# Reading a minibinder's interface with a Proteus chaperone

The target was a molecular chaperone from Proteus, or possibly one domain of it: MVKKIKFSLFALIFSLLNITLANASVGLETTRLIYNENDKSGSLVAFNNNKELNYLIQSWIVDKDNNISDEFIITPPVLKVQALNKNTLDITKIKETPNNKESLYWVNVKFIAPGNKNDENVLRYTIINKIKLIYRPTVLQDLIPEKAVEQLTVKTNNGFVSIYNPTGVYINLSGALEGDKKIETPSYIEPFSEIKVSANLNKSFSINYINDLGKVLSHKFN

The starting design was a 64-residue minibinder: MKYRIEIYLDGKLVARKYVEGIPLDEIKKIARKVAKKPMSNGKLVAKIFYTDTPMKTEVTIEYN

The predicted pose of the binder on its target:
Amino acid sequence: MVKKIKFSLFALIFSLLNITLANASVGLETTRLIYNENDKSGSLVAFNNNKELNYLIQSWIVDKDNNISDEFIITPPVLKVQALNKNTLDITKIKETPNNKESLYWVNVKFIAPGNKNDENVLRYTIINKIKLIYRPTVLQDLIPEKAVEQLTVKTNNGFVSIYNPTGVYINLSGALEGDKKIETPSYIEPFSEIKVSANLNKSFSINYINDLGKVLSHKFN
Amino acid sequence: MKYRIEIYLDGKLVARKYVEGIPLDEIKKIARKVAKKPMSNGKLVAKIFYTDTPMKTEVTIEYN
Repeated sequence: MVKKIKFSLFALIFSLLNITLANASVGLETTRLIYNENDKSGSLVAFNNNKELNYLIQSWIVDKDNNISDEFIITPPVLKVQALNKNTLDITKIKETPNNKESLYWVNVKFIAPGNKNDENVLRYTIINKIKLIYRPTVLQDLIPEKAVEQLTVKTNNGFVSIYNPTGVYINLSGALEGDKKIETPSYIEPFSEIKVSANLNKSFSINYINDLGKVLSHKFN
Repeated sequence: MKYRIEIYLDGKLVARKYVEGIPLDEIKKIARKVAKKPMSNGKLVAKIFYTDTPMKTEVTIEYN
């Protein structure tokens, strides 16, 4: 009896943890996409965890300048995701891109709920999830983010730190630290490009970057 | 869940902060505050930047 009660509590805790991890009403199962040169397509799952509401989704891909992509299409561009259901979106490369560097795009998935205005303050909202789509030429497949960050160089100039990326891969950022102080960064460092951040190398300085598995890692410069 | 939000009212940045919890709940609190202003209608856009994942979310709230 005691063993069975403890086993049931463990199963309940495990079930609650899984529910918590998937508690968003609507969303995407993937937070970023790596599209390798040899891939025939990419895929993305949109989910609807509402018990009763069906959602319409609209999807499109933009480049880093927020223009509609000529290089990638997402299909279908409009579909219904029924209550308690999922649908797969397919991403296909249709135009050539540089072969010496990665190319960055944003996949946009807009969730549109059915229904009318509510009389409570007349608040209506829509949700757009935006994830990075990174195209990777085969020549760069071995230059994983963990190796690429080791090639970054830094210099200081009058209250700024310049970080130069000499590689053909994107360095995806989630911030930086000067000692314990959080320093804001752009979302990425482009291939063969630099960024400037307001920081000082007289203290410890590190970046937080995101690897191919979506894990946030730290790289210390000093 | 940790995240940074940027709140725009009619295209102008009006708030920026690091928070924990459920992003939509925090955004709804701000939207309710703005909606109480007299003769207010408008468009509030929240851009959500997650610290634990590369995804970002944009929420548009319209009120009148």

In the starting model, the binder's fourth strand lay along the target strand spanning Leu123 to Lys132, joined to it by backbone hydrogen bonds. The loop leading into this binder strand sat beside target Thr31 and Ile210. The binder's helix rested against target Tyr125, and its first two strands reached target Glu184.

Every structure here was predicted, and every outcome was inferred from those predictions without any measurement. Each candidate was made from the best design so far, called the parent, and compared with it.

## The pairing strand and its flanking loops

The first candidate combined Arg4→Pro, Leu24→Met and Glu62→Lys, and it scored below the parent. Binder Arg4 had formed a salt bridge with target Glu184, Leu24 had touched target Tyr125, and Glu62 had paired its backbone with target Arg124. The model could not place the variant reliably. Proline lacks the amide hydrogen used in strand pairing, making it a plausible but untested cause.

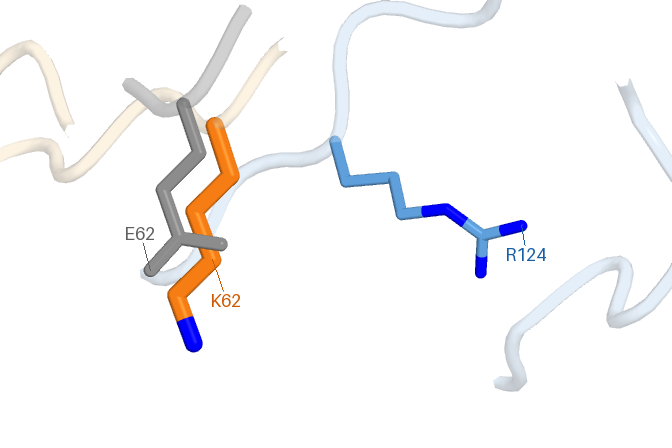
Glu62→Lys beside target Arg124, with the old side chain in gray, the new one in orange and the target in blue. Here and below, any dashes link polar atoms that lie close in one sampled model; the description keeps to bonds found in a majority of the models.

With Thr53→Ser and Lys56→Trp, predicted binding was reduced. Binder Thr53 had touched and hydrogen-bonded to target Thr31, while Lys56 had lain against target Trp106 and Lys130. No dependable arrangement emerged for the variant, so the effects of a missing methyl group and a bulky new ring could not be examined.

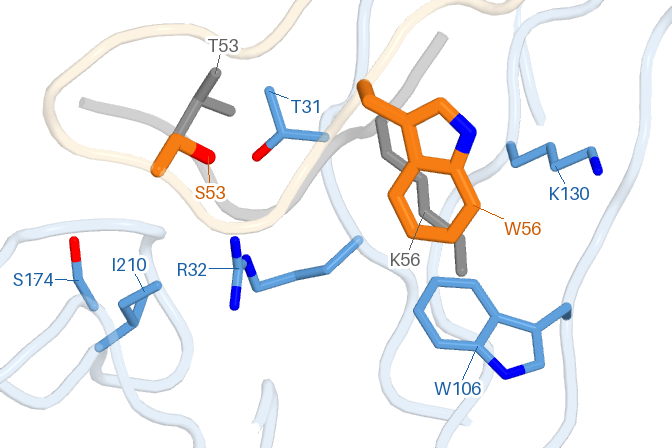
Lys56→Trp and Thr53→Ser with target Thr31, Trp106, Lys130 and Ile210.

Asn64→Glu alone made the design less likely to bind, by the model. The binder's terminal asparagine had only grazed target Asn121 and Val122, yet with glutamate the whole binder's placement became uncertain. Such faint contacts did not explain the result.

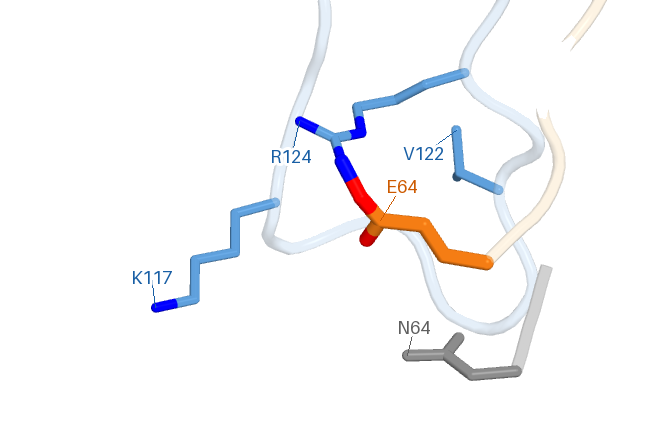
Asn64→Glu near target Lys117, Val122 and Arg124.

A candidate carrying Met55→His, Glu58→Arg and Asn64→Tyr scored below the parent. Binder Met55 had nestled against target Thr31, Asn129 and Ile131, and Glu58 had formed a salt bridge with target Lys130. The variant had no trustworthy placement. Replacing a flexible hydrophobic side chain or putting a positive charge near the lysine could each have hurt, and the change at the lightly engaged terminus could not be excluded.

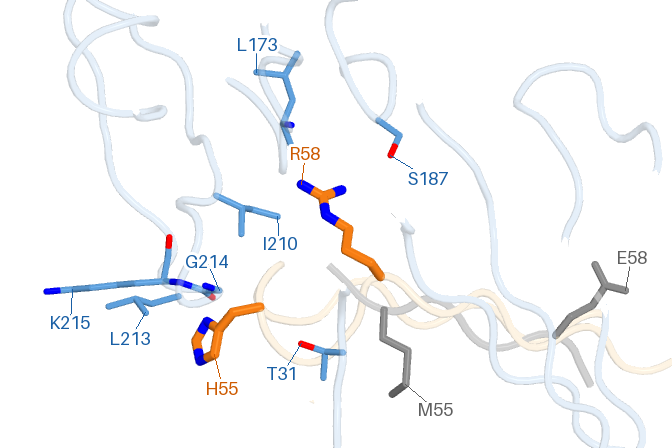
Glu58→Arg and Met55→His, laid onto the parent's pose, with target Thr31, Leu173, Ile210 and Lys215.

Pro54→Asp improved predicted binding by a large margin, and this candidate became the parent. The binder's proline had rested against target Thr31 and Ile210. Aspartate kept the Ile210 contact, leaned on target Lys132 and formed salt bridges with target Arg32 and Lys132. Elsewhere, binder Leu24 lost touch with target Tyr125. Because the substitution came alone, the gain belonged to it, most likely because it offered a negative charge to a basic patch that proline could not complement.

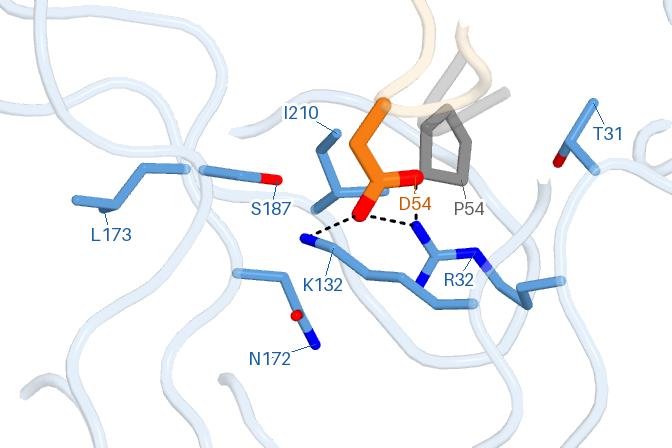
Pro54→Asp among target Thr31, Arg32, Lys132 and Ile210.

## Along the strand and across to the helix

Ile27→Ala with Thr60→Ile scored above the parent, and both were carried forward. Binder position 27, in the helix, had no lasting target contact in either form. Ile60 kept the backbone hydrogen bond to target Thr126 and added side-chain contact with it. The binder also shifted: its Lys28 hydrogen-bonded to target Tyr125 and its own Arg32 formed a salt bridge with target Asp119, while the salt bridges to target Glu184 disappeared. Either substitution could have driven the shift.

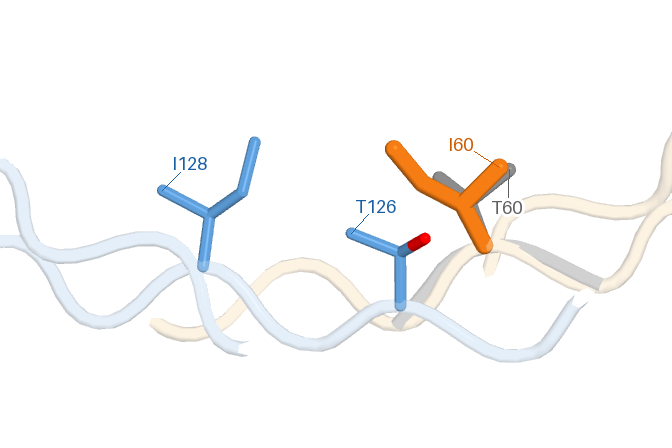
Thr60→Ile beside target Thr126 and Ile128.

After Glu62→Asp, the design was less likely to bind, by the model. Binder Glu62 had made backbone hydrogen bonds with target Leu123 and Arg124, while its side chain lay along Arg124 in a salt bridge. Aspartate retained only the backbone bond to Arg124. The charge was the same, so shorter reach was the likely problem. Contacts with target Glu184 returned, while the salt bridge to target Asp119 was lost.

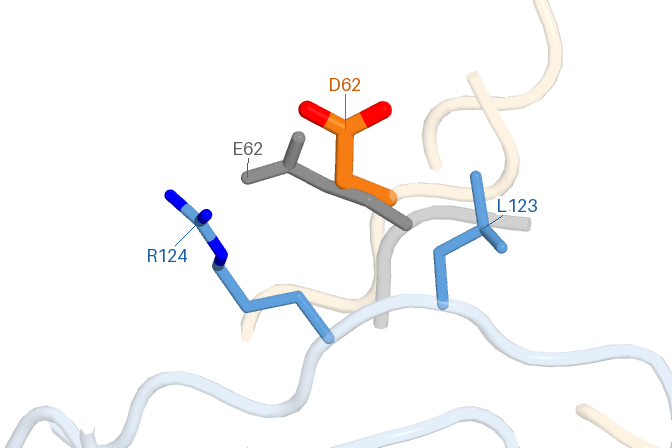
Glu62→Asp with target Leu123 and Arg124.

Lys28→Ala, Arg32→Gly and Asp54→Thr together reduced predicted binding. The trimmed helix positions no longer engaged target Tyr125 or Asp119. Binder Thr54 still touched target Lys132 and Ile210, but offered only a hydrogen bond to target Arg32 in place of the salt bridges. Losses at both sites probably mattered, and glycine may also have loosened the helix.

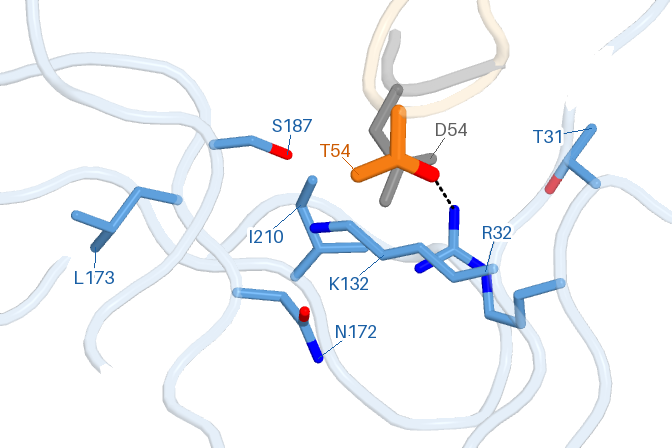
Asp54→Thr facing target Arg32, Lys132 and Ile210.

The candidate with Arg32→Met and Ile60→Val scored below the parent. Binder Met32 gave up the salt bridge to target Asp119 and merely brushed target Tyr125. Val60 kept its backbone bond to target Thr126 without the side-chain contact, and binder Glu62 lost its salt bridge to target Arg124. The cost could not be divided between the substitutions.

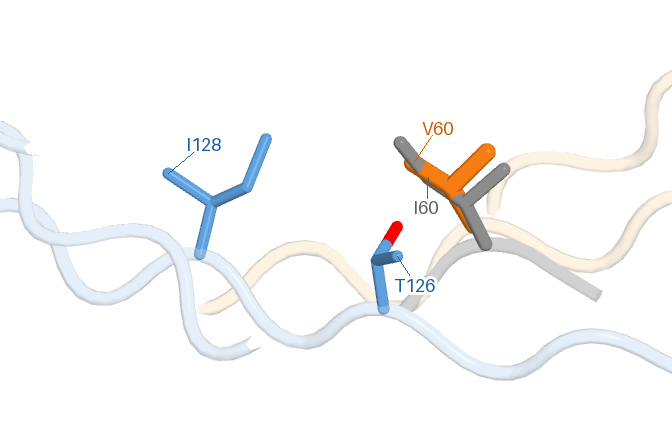
Ile60→Val next to target Thr126 and Ile128.

Asp52→Ile left predicted binding essentially unchanged, and the parent was kept. Neither residue at this position in the binder's third strand held a steady target contact, which may explain why such different chemistry was tolerated. Binder Thr53 and Met55 gained contacts with target Val216 and Thr31, respectively, to no evident benefit.

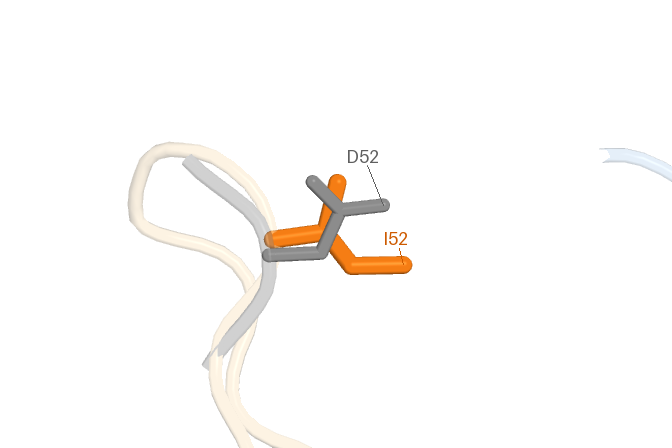
Asp52→Ile, with no target residue near enough to be drawn.

Ile61→Asn and Glu62→Lys produced a candidate far less likely to bind, by the model. Binder Ile61 had sat against target Val122 and Tyr125, and Glu62 had paired its charge with target Arg124. The variant could not be positioned with confidence. A reasonable inference was that asparagine suited the hydrophobic neighbors poorly while lysine repelled the arginine, though neither was tested alone.

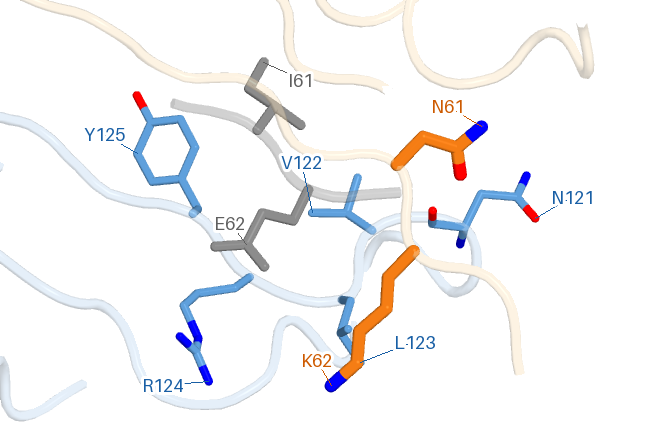
Glu62→Lys and Ile61→Asn, laid onto the parent's pose, along target Asn121 to Tyr125.

Asp54→Glu, Ile61→Leu and Tyr63→Met scored about level with the parent and were not retained. Binder Glu54 preserved the salt bridges to target Arg32 and Lys132, Leu61 still met target Val122 and Tyr125, and Met63 took over the tyrosine's contact with Val122. Conserving charge and hydrophobicity apparently sufficed, even though binder Asn64 lost contacts with target Glu120 and Asn121.

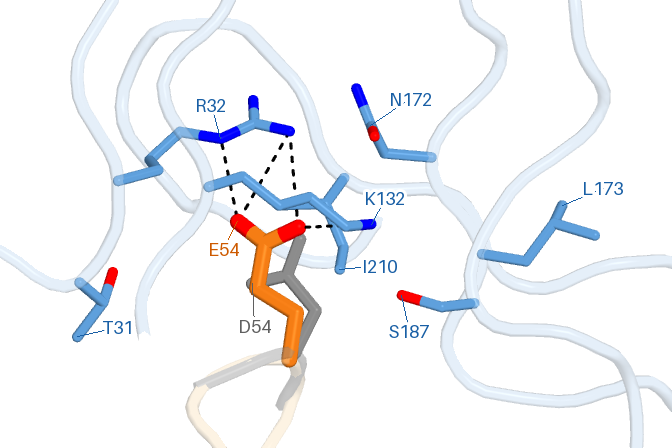
Asp54→Glu among target Arg32, Lys132 and Ile210.

## The helix face and the strand's side chains

With Lys28→Glu, Arg32→Tyr and Pro38→Phe, predicted binding was improved, and all three entered the parent. Binder Glu28 kept the contact and hydrogen bond with target Tyr125 and added a salt bridge to target Lys117. Tyr32 exchanged the salt bridge to target Asp119 for a hydrogen bond and close contact with target Asn121. Position 38 made no steady target contact, although removing proline may have helped the helix. Along the strand, binder Val59 gained contact with target Ile127, while Ile60 lost side-chain contact with target Thr126. No single substitution could be credited.

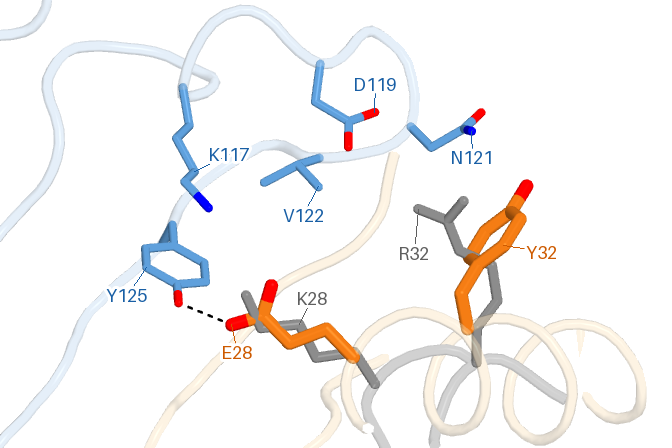
Lys28→Glu and Arg32→Tyr with target Lys117, Asp119, Asn121 and Tyr125.

A candidate bearing Ile22→Tyr, Glu58→Tyr and Ile61→Phe scored below the parent. Binder position 22 stayed out of the interface, and Tyr58 kept the backbone bond to target Ile128. Phe61 still touched target Tyr125 but traded Val122 for Leu123. The binder shifted, regaining its links to target Glu184 while its Tyr32 left target Asn121. The larger ring at position 61 may have forced that movement.

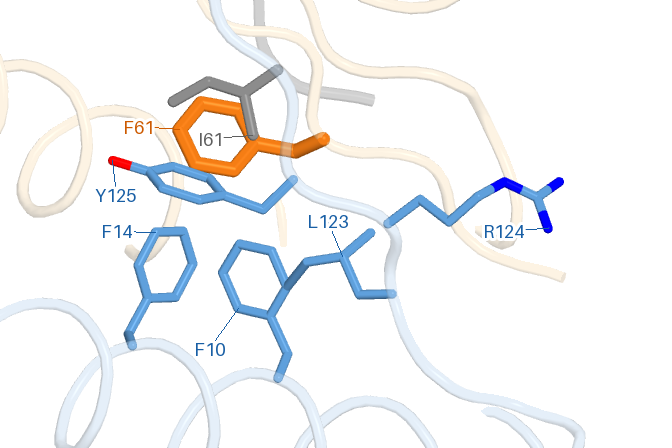
Ile61→Phe, with the old binder laid onto the new pose, near target Phe10, Phe14, Leu123 and Tyr125.

Ile60→Val with Glu62→Gln made no appreciable difference to predicted binding, so the parent stayed. Both binder positions kept their backbone bonds, to target Thr126 and to Leu123 and Arg124, although binder Asn64 lost one to target Asn121. In this parent, Glu62 showed no salt bridge and Ile60 no side-chain contact, so there was perhaps little to lose. Glutamine also preserved the length that aspartate had lacked.

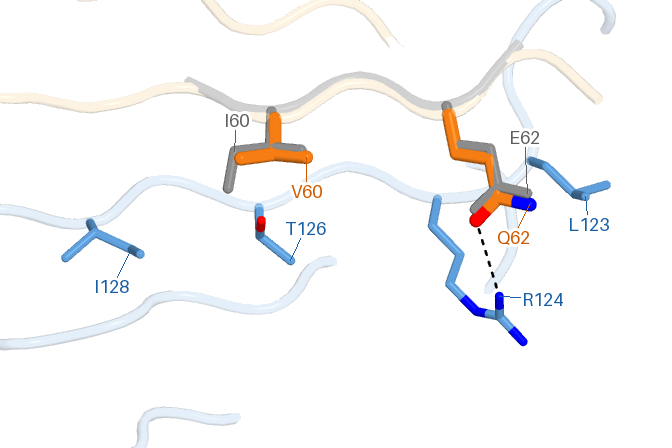
Glu62→Gln and Ile60→Val along target Leu123, Arg124, Thr126 and Ile128.

The Thr53→Leu and Glu58→Ile candidate was about as likely to bind as the parent, by the model, and was not adopted. Binder Thr53 had rested on target Ile210, whereas leucine only skimmed that region. Ile58 maintained the backbone bond to target Ile128, suggesting that this position now contributed mainly through its backbone.

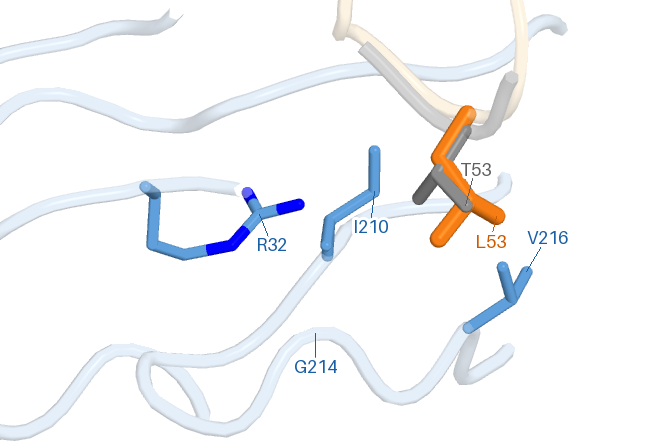
Thr53→Leu near target Arg32, Ile210, Gly214 and Val216.

Glu28→Tyr, Asp54→Val and Ile60→His reduced predicted binding. Binder Tyr28 lost the salt bridge to target Lys117 and scarcely reached target Tyr125. Val54 touched target Thr31 and Ile210, as proline once had, without salt bridges. His60 kept the backbone bond to target Thr126. The missing acidic groups were the likeliest explanation, and a renewed salt bridge from binder Glu58 to target Lys130 evidently did not compensate.

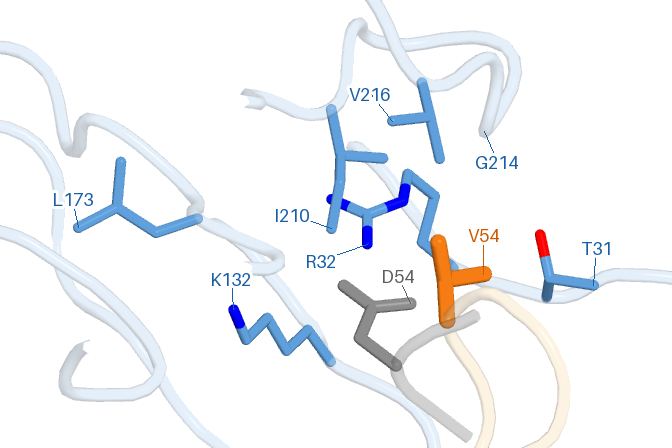
Asp54→Val beside target Thr31, Arg32, Lys132 and Ile210.

## The interface as a whole

The best design overall carried Ile27→Ala, Lys28→Glu, Arg32→Tyr, Pro38→Phe, Pro54→Asp and Thr60→Ile. It scored far above the starting design, and its interface was predicted with confidence.

Its sequence was: MKYRIEIYLDGKLVARKYVEGIPLDEAEKIAYKVAKKFMSNGKLVAKIFYTDTDMKTEVIIEYN

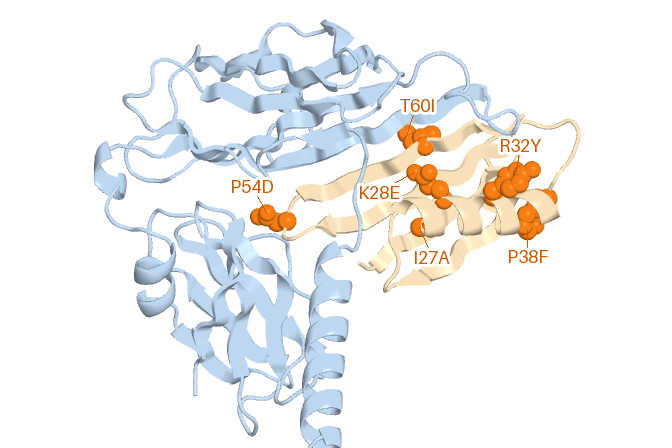
The final complex, with the target in pale blue, the binder in pale orange and the side chains that differ from the start as orange spheres.

The predictions most clearly favored an acidic residue at binder position 54, either Asp or Glu, facing target Arg32 and Lys132. They also favored a strand paired with target Leu123 to Lys130, with Met55 against target Ile131, Val59 against target Tyr125 and Ile127, and an aliphatic Ile or Leu at 61 against target Val122 and Tyr125. On the helix, the preferred combination included Glu28 toward target Lys117 and Tyr125, and Tyr32 toward target Asn121. Binder position 62 suited Glu or, in the final setting, Gln, while positions 52, 53, 58 and 60 accepted some aliphatic replacements. Contacts with target Glu184 appeared dispensable.

The predictions argued against proline at binder position 54, aspartate at 62 and, in the starting design, glutamate at 64. With less certainty, because the substitutions came in groups, they also argued against other uncharged residues at 54, positive charges at 58 or 62, polar or aromatic residues at 61, and stripping the helix of side chains that reach the target.